The target is the PTS EIIA type-4 domain-containing protein from bacteria.

Target sequence: MNTRIALVMHEPLGAAFEACARHVLGRVPDLTVFDIAPDADPPAQTARILDWMRARGPAEPVLILCDLYGATPFNIAAQALRRALEEGYVAHLLTGTNACMVLKALTDQQENPESLGERVRQGALRGIVNAEPPCDC

Starting binder sequence: GREMTPEERKEFEEALEKNEELRRAYERVVNEEDITPEEVEEEAGKAGFLFMLATEEGDPREALRLVRALFRKIYEAKR

The predicted pose of the binder on its target:
């Protein structure tokens, strides 16, 4: 059973990542987007995310990807994560999302969300390359 | 570009087995008779990124270069 992926981010960044993934992969990505508007009500958004996690059983693994550590979308997702873990759900949260992280999460098949999160974190780092001028000397 | 070593080719073959999107890009370049050079470059770019993400060690720039070189070689062999 593969880990389910959610993006919880500043609107419209989650939708933009979803569109990028669709373009690169050539398919509709198996991805749920929670774009958080500037005027969103945090308890309501926390409830939406938690309800999404509950839509399957508590053994259904979840990885949440956020854009900015410490920002409002992260605090909302972290609160949902905390409550889900108290309810016995299997879930993990990772921040600092770039395009390679989204692609890695969608293409790497792991049942353990913490293990997937570590591989996604490594994918983010592999995708950050100091681009140098070509040398064909 | 340079060709994959036997070890690199084995790693690429393993990635094909595990990643459906990478496999589809590869198979399109191998099997589609009237694929254009522009389409080959597009598939090579996609496959290169996916291979780079599938590998956990080595230079990610080299991973991309190896896949692009391989796909171009496959295309040239069809001509």
């Amino acid at each position: 059973m593969n880990t389910r992926i959610a993006l919880v981010m500043h609107e419209p960044l989650g939708a933009a990542f979803e569109a990028c993934a669709r373009h690169v992969l050539g398919r509709v990505p198996d991805l749920t987007v929670f774009d958080i508007a500037p005027d969103a009500d945090p308890p309501a958004q926390t409830a939406r995310i938690l309800d999404w996690m509950r839509a399957r059983g508590p053994a259904e693994p979840v990885l949440i990807l956020c854009d900015l550590y410490g920002a409002t979308p992260f605090n909302i997702a972290a609160q949902a994560l905390r409550r889900a873990l108290e309810e016995g759900y299997v879930a993990h949260l990772l921040t600092g999302t770039n395009a390679c992280m989204v692609l890695k999460a969608l293409t790497d098949q792991q049942e353990n969300p913490e293990s997937l999160g570590e591989r996604v974190r490594q994918g983010a780092l592999r995708g950050i390359v100091n681009a140098e001028p070509p040398c064909d000397c | 570009g340079r060709e994959m070593t036997p070890e690199e080719r084995k790693e690429f073959e393993e990635a094909l087995e595990k990643n459906e999107e990478l496999r589809r890009a590869y198979e399109r370049v191998v099997n589609e008779e009237d694929i254009t050079p522009e389409e080959v470059e597009e598939e090579a770019g996609k496959a290169g990124f996916l291979f780079m993400l599938a590998t956990e060690e080595g230079d990610p720039r080299e991973a991309l270069r190896l896949v692009r070189a391989l796909f171009r070689k496959i295309y040239e062999a069809k001509r």

All structures and binding outcomes described here are computed predictions, not measurements.

## Lys10 to arginine

Q: What does p.Lys10Arg, in the binder's first helix, do to the starting design?

A: Predicted binding is about the same. Arg10 keeps the positive charge and makes no consistent contact with the target. The starting design, which has no reliable placement on the target, remains the parent, meaning the best design so far.

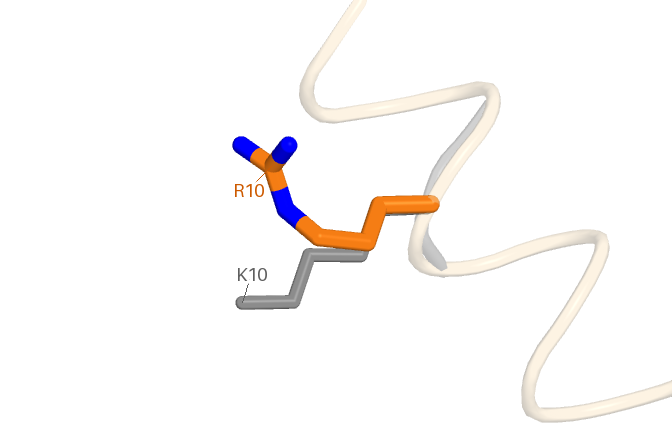
The p.Lys10Arg site, with the old side chain gray and the new one orange; target residues, blue in close-ups, are too distant to appear here. Each close-up shows one of several predicted models, with close polar atoms joined by dashes; a bond that most other predictions lack is treated as absent in the text.

## Asn19 to glycine

Q: How does p.Asn19Gly, in a binder loop, fare?

A: Modelled binding is essentially unchanged, so the parent stays. Glycine removes the side chain and frees the backbone, but neither version docks convincingly.

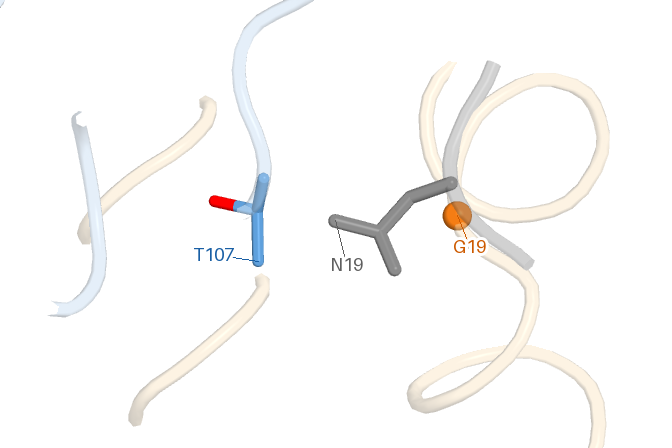
The p.Asn19Gly site with target Thr107.

## Leu53 to methionine

Q: What follows from p.Leu53Met in the binder's third helix?

A: The mutant is predicted to bind much like the parent and is not kept. One hydrophobic side chain replaces another, and the binder's position stays uncertain.

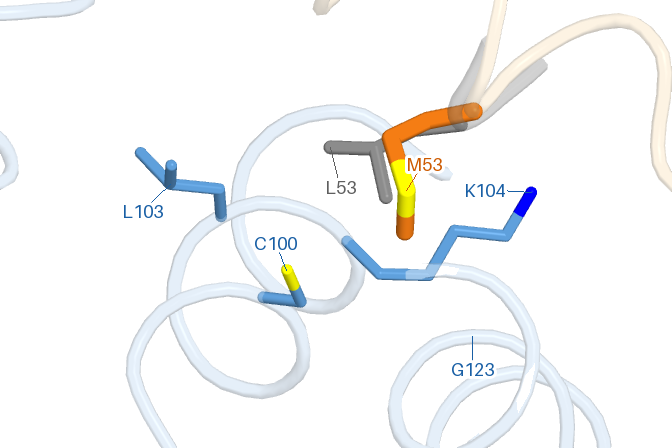
The p.Leu53Met site with target Cys100, Leu103, Lys104 and Gly123.

## Gly48 to serine

Q: What if p.Gly48Ser adds a small polar side chain to the same helix?

A: The mutant is predicted to bind more weakly and is set aside. Neither version is placed reliably, so contacts cannot explain the difference.

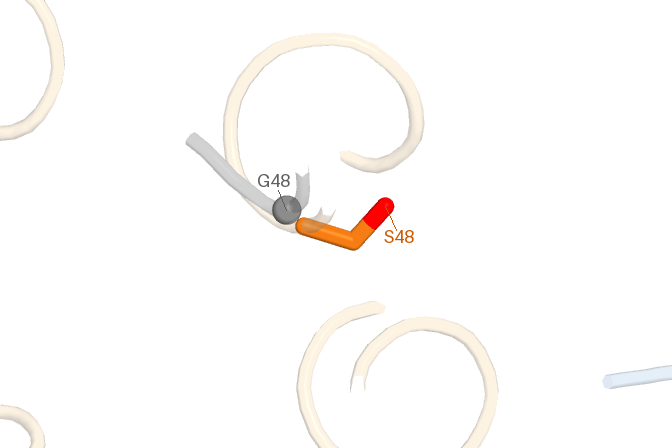
The p.Gly48Ser site, with no target residue near enough to draw.

## Pro60 to leucine

Q: How does the binder respond to p.Pro60Leu in its fourth helix?

A: It is predicted to bind more weakly, and proline stays. There are no trustworthy contacts to compare, though proline's rigid ring may help define the start of this helix.

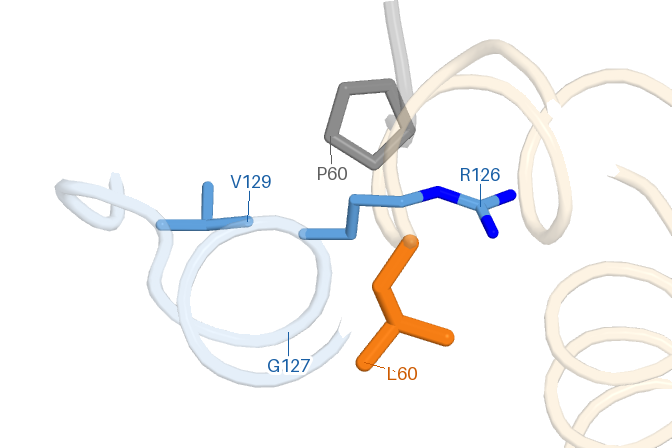
The p.Pro60Leu site with target Arg126, Gly127 and Val129.

## Met52 to glutamate

Q: What is the effect of p.Met52Glu in the binder's third helix?

A: The modelled interface deteriorates, so the edit is dropped. A charged group may suit this position less well than hydrophobic methionine, but both versions dock too uncertainly to confirm that.

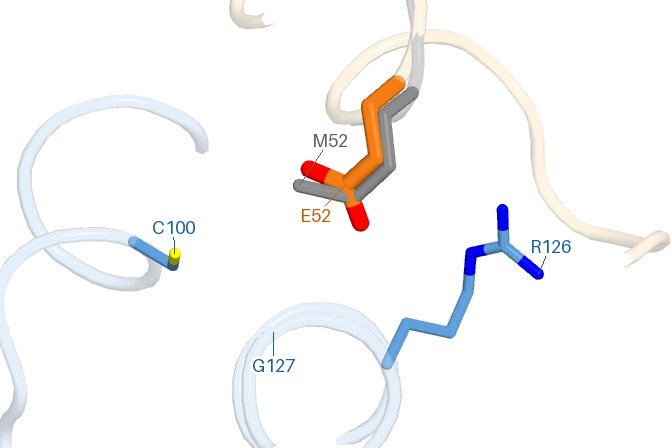
The p.Met52Glu site with target Cys100, Arg126 and Gly127.

## Glu21 to aspartate

Q: What happens when p.Glu21Asp shortens an acidic side chain in the binder's second helix?

A: The mutant is predicted to bind more tightly and becomes the parent. The binder now has a credible placement, in which Asp21 rests against target Leu25 and forms a salt bridge with target Arg27. The shorter, less flexible side chain may hold its charge in a better position for that pairing.

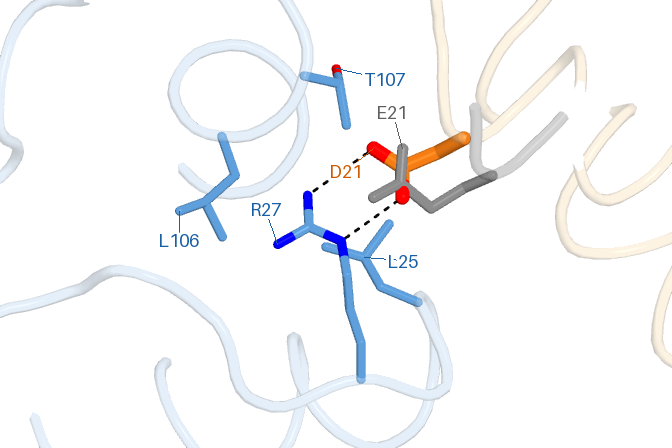
The p.Glu21Asp site with target Leu25, Arg27, Leu106 and Thr107.

## Asp59 to valine

Q: How does p.Asp59Val, in the loop before the binder's fourth helix, compare with this parent?

A: It is predicted to bind more weakly and is discarded. Asp59 only grazes target Arg126, yet with valine the binder's placement becomes uncertain again. Aspartate often caps the start of a helix, so its role may be structural.

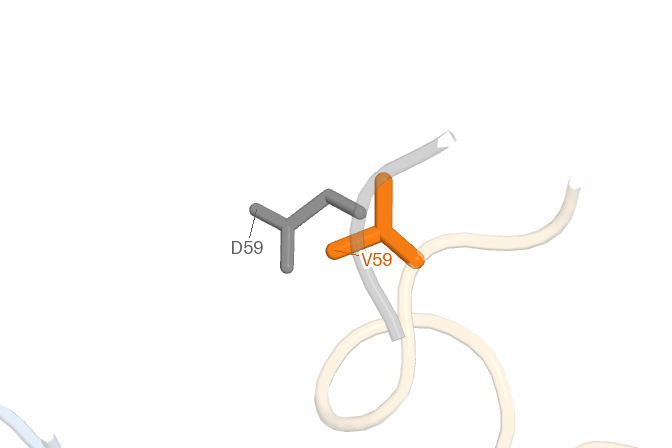
The p.Asp59Val site, with no target residue close enough to show.

## Ala25 to isoleucine

Q: What comes of p.Ala25Ile in the binder's second helix?

A: The modelled interface improves, and the edit joins Asp21 in the parent. Ala25 has no consistent target contact, whereas Ile25 brushes target Val24. Elsewhere, binder Glu42 gains a hydrogen bond to target His23, and binder Lys46 settles against that histidine and hydrogen-bonds to its backbone. Packing is lost between binder Lys46 and target Leu25, and between binder Leu53 and target Cys100. The added bulk may therefore act mainly by adjusting how the third helix sits.

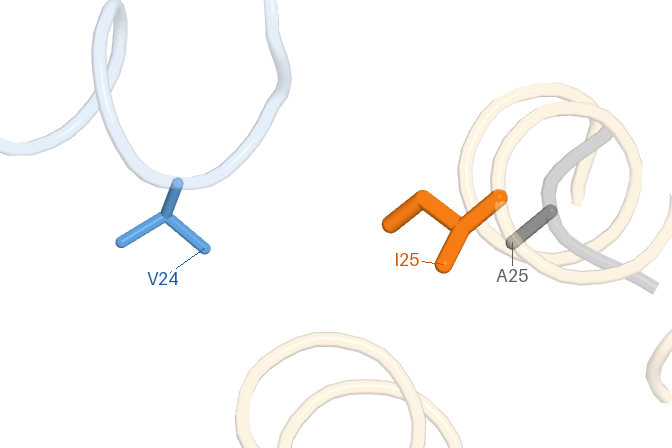
The p.Ala25Ile site with target Val24.

## Asp21 to glutamine

Q: What does p.Asp21Gln do in the binder's second helix?

A: The mutant is predicted to bind far more weakly, so Asp21 stays. Aspartate contacts target Leu25 and Arg27, while glutamine leaves the binder without a dependable placement. A neutral amide cannot form the salt bridge, which probably contributes.

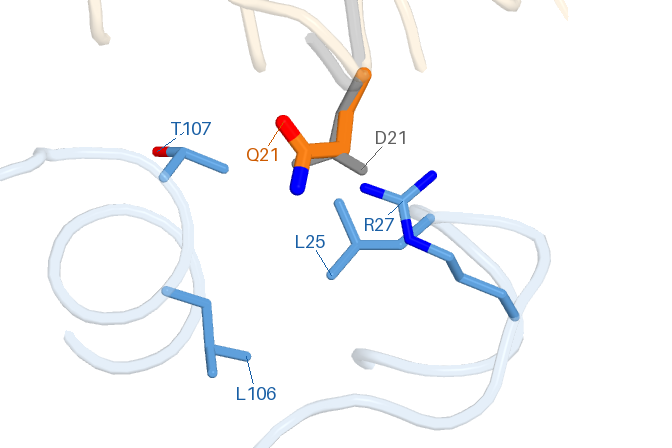
The p.Asp21Gln site with target Leu25, Arg27, Leu106 and Thr107.

## Asp59 to threonine

Q: How does the binder's loop take p.Asp59Thr?

A: The modelled interface deteriorates, and the parent stands. Both residues lightly touch target Arg126, but the salt bridge from binder Arg65 to target Glu132 disappears. Threonine and valine are both uncharged and branch near the backbone, so either feature could disturb the loop and the following helix.

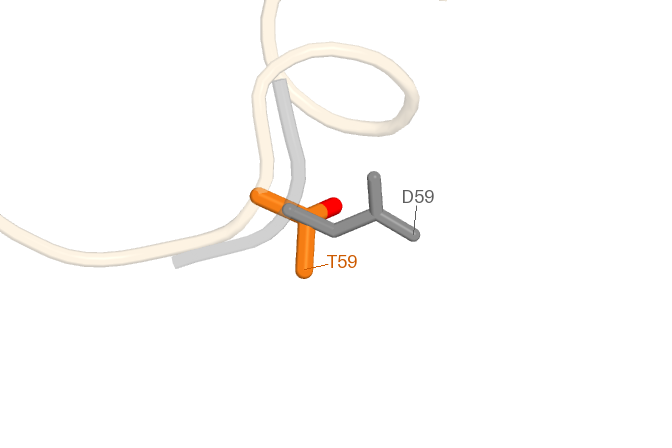
The p.Asp59Thr site, with no target residue in drawing range.

## Asp21 to isoleucine

Q: What if p.Asp21Ile puts a hydrophobic side chain in the binder's second helix?

A: The modelled interface deteriorates sharply, and the edit is dropped. Isoleucine could in principle lie against target Leu25 as aspartate does, but it cannot pair with target Arg27, and no reliable docking emerges. As with glutamine, the missing charge is a likely cause.

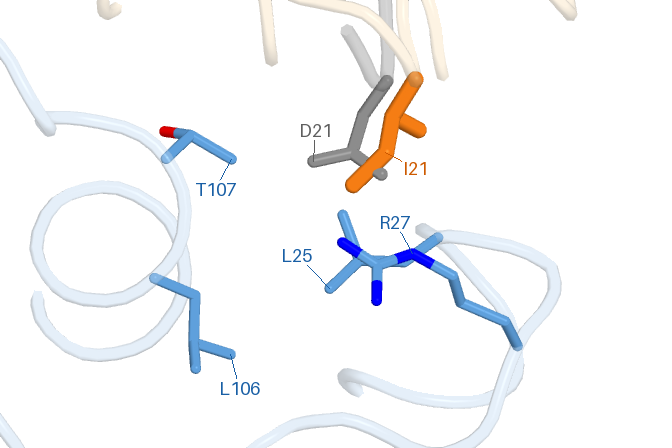
The p.Asp21Ile site with target Leu25, Arg27, Leu106 and Thr107.

## Asp21 to glutamate

Q: With Ile25 now in the binder, what happens when p.Asp21Glu restores the starting residue?

A: The mutant is predicted to bind more weakly, so aspartate is retained. Glu21 keeps both the contact with target Leu25 and the salt bridge to target Arg27. However, binder Leu50 loses its packing against target Leu25, as does binder Leu53 against target Gly123. The setback is smaller than with the uncharged residues, suggesting that charge matters most and length tunes the fit.

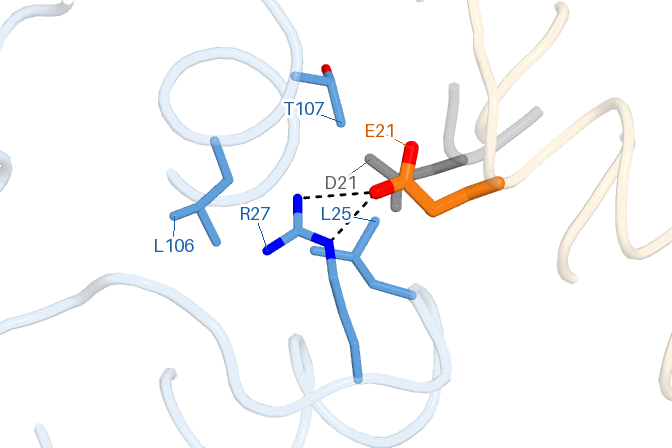
The p.Asp21Glu site with target Leu25, Arg27, Leu106 and Thr107.

## Phe49 to isoleucine

Q: How does p.Phe49Ile, in the binder's third helix, fare?

A: This mutant is predicted to bind far more tightly and becomes the parent. Phe49 lies against target Cys100 and Leu103, which Ile49 only skims. Binder Glu56 loses its salt bridge to target Arg119, and binder Arg61 and Arg65 lose their contacts with target Glu132. These losses do not explain the gain, though the smaller side chain may let the helix sit more comfortably.

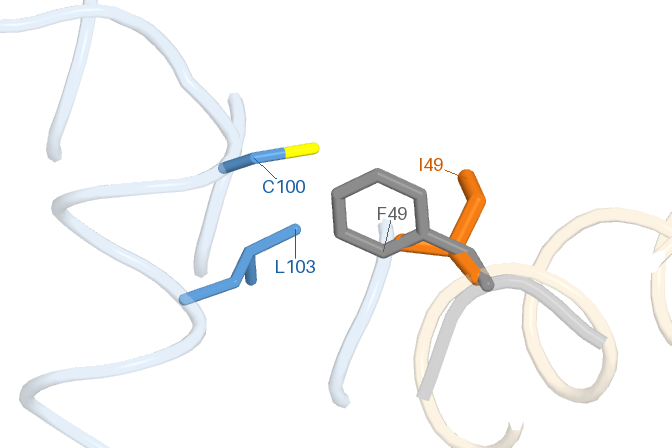
The p.Phe49Ile site with target Cys100 and Leu103.

## Pro60 to tryptophan

Q: What results from p.Pro60Trp in the binder's fourth helix?

A: The modelled interface deteriorates greatly, and proline is kept. Either residue rests on target Val129, but with tryptophan the neighbouring binder Arg61 no longer does. Together with the leucine result, this suggests that the position favors proline's compactness or rigidity.

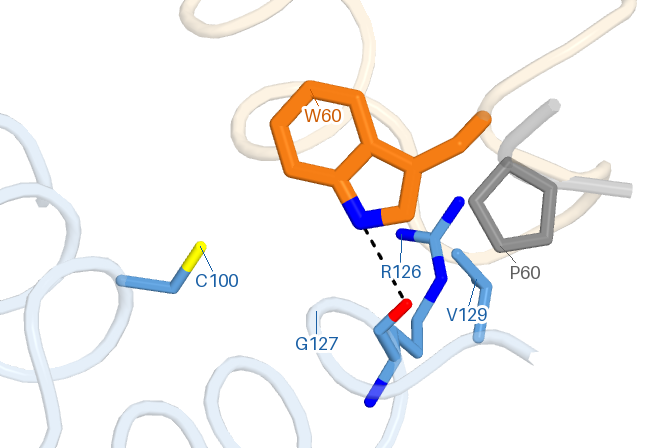
The p.Pro60Trp site with target Cys100, Arg126, Gly127 and Val129.

## Lys46 to leucine

Q: What does p.Lys46Leu change in the binder's third helix?

A: The mutant is predicted to bind much more weakly and is not carried forward. Lys46 lies along target His23 and Val24 and hydrogen-bonds to the His23 backbone. Leucine keeps only the Val24 contact, and a regained salt bridge from binder Glu56 to target Arg119 does not compensate. Lysine probably suits the site by combining a long hydrocarbon stem with a tip that donates hydrogen bonds.

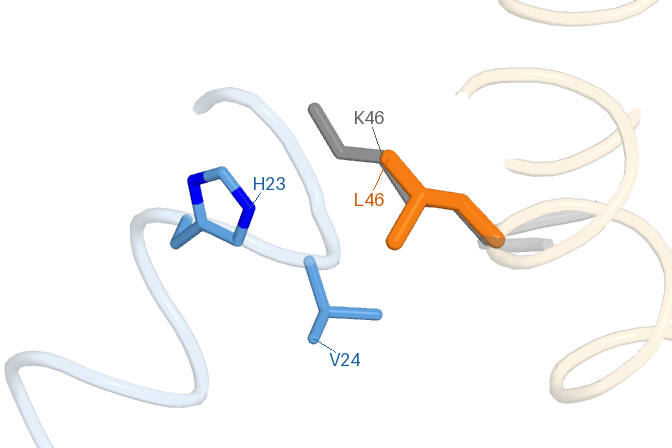
The p.Lys46Leu site with target His23 and Val24.

## What the predictions favor

The best design overall carries p.Glu21Asp, p.Ala25Ile and p.Phe49Ile. Its interface is confidently modelled, and it is predicted to bind far more tightly than the start.

Final binder sequence: GREMTPEERKEFEEALEKNEDLRRIYERVVNEEDITPEEVEEEAGKAGILFMLATEEGDPREALRLVRALFRKIYEAKR

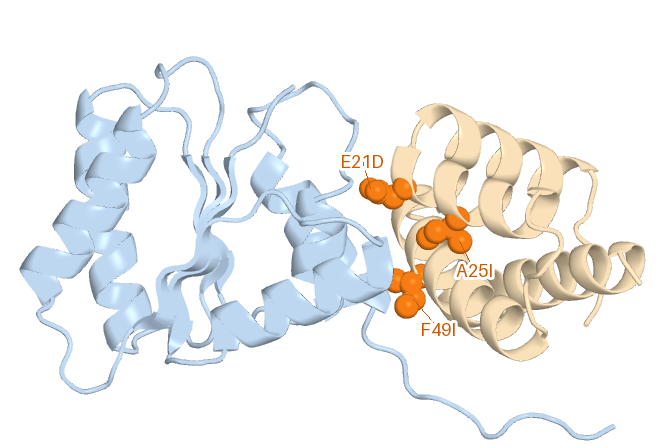
The whole final complex, with the target pale blue, the binder pale orange and the side chains that differ from the start as orange spheres.

Around target His23 to Arg27, the predictions favor a short acidic side chain at binder position 21, paired with target Arg27, and lysine at binder position 46, reaching the backbone of target His23. Binder Glu42 also hydrogen-bonds to that histidine, while binder Arg24 and Leu50 engage target Leu25. Isoleucine is preferred to alanine at binder position 25 and to phenylalanine at 49, although both isoleucines touch the target only lightly.

Further along, binder Leu53 sits against target Cys100, Leu103, Lys104 and Gly123, and binder Met52 against target Arg126 and Gly127, which suggests keeping both hydrophobic. Binder Thr55 and nearby backbone groups hydrogen-bond to target Arg126, and binder Pro60 and Arg61 cover target Val129.

Within the binder, the predictions argue against an uncharged or longer residue at 21, leucine at 46, valine or threonine in place of Asp59, and bulky replacements for Pro60. They also disfavor serine at 48 and glutamate at 52, though both were tried only in a binder whose placement was uncertain.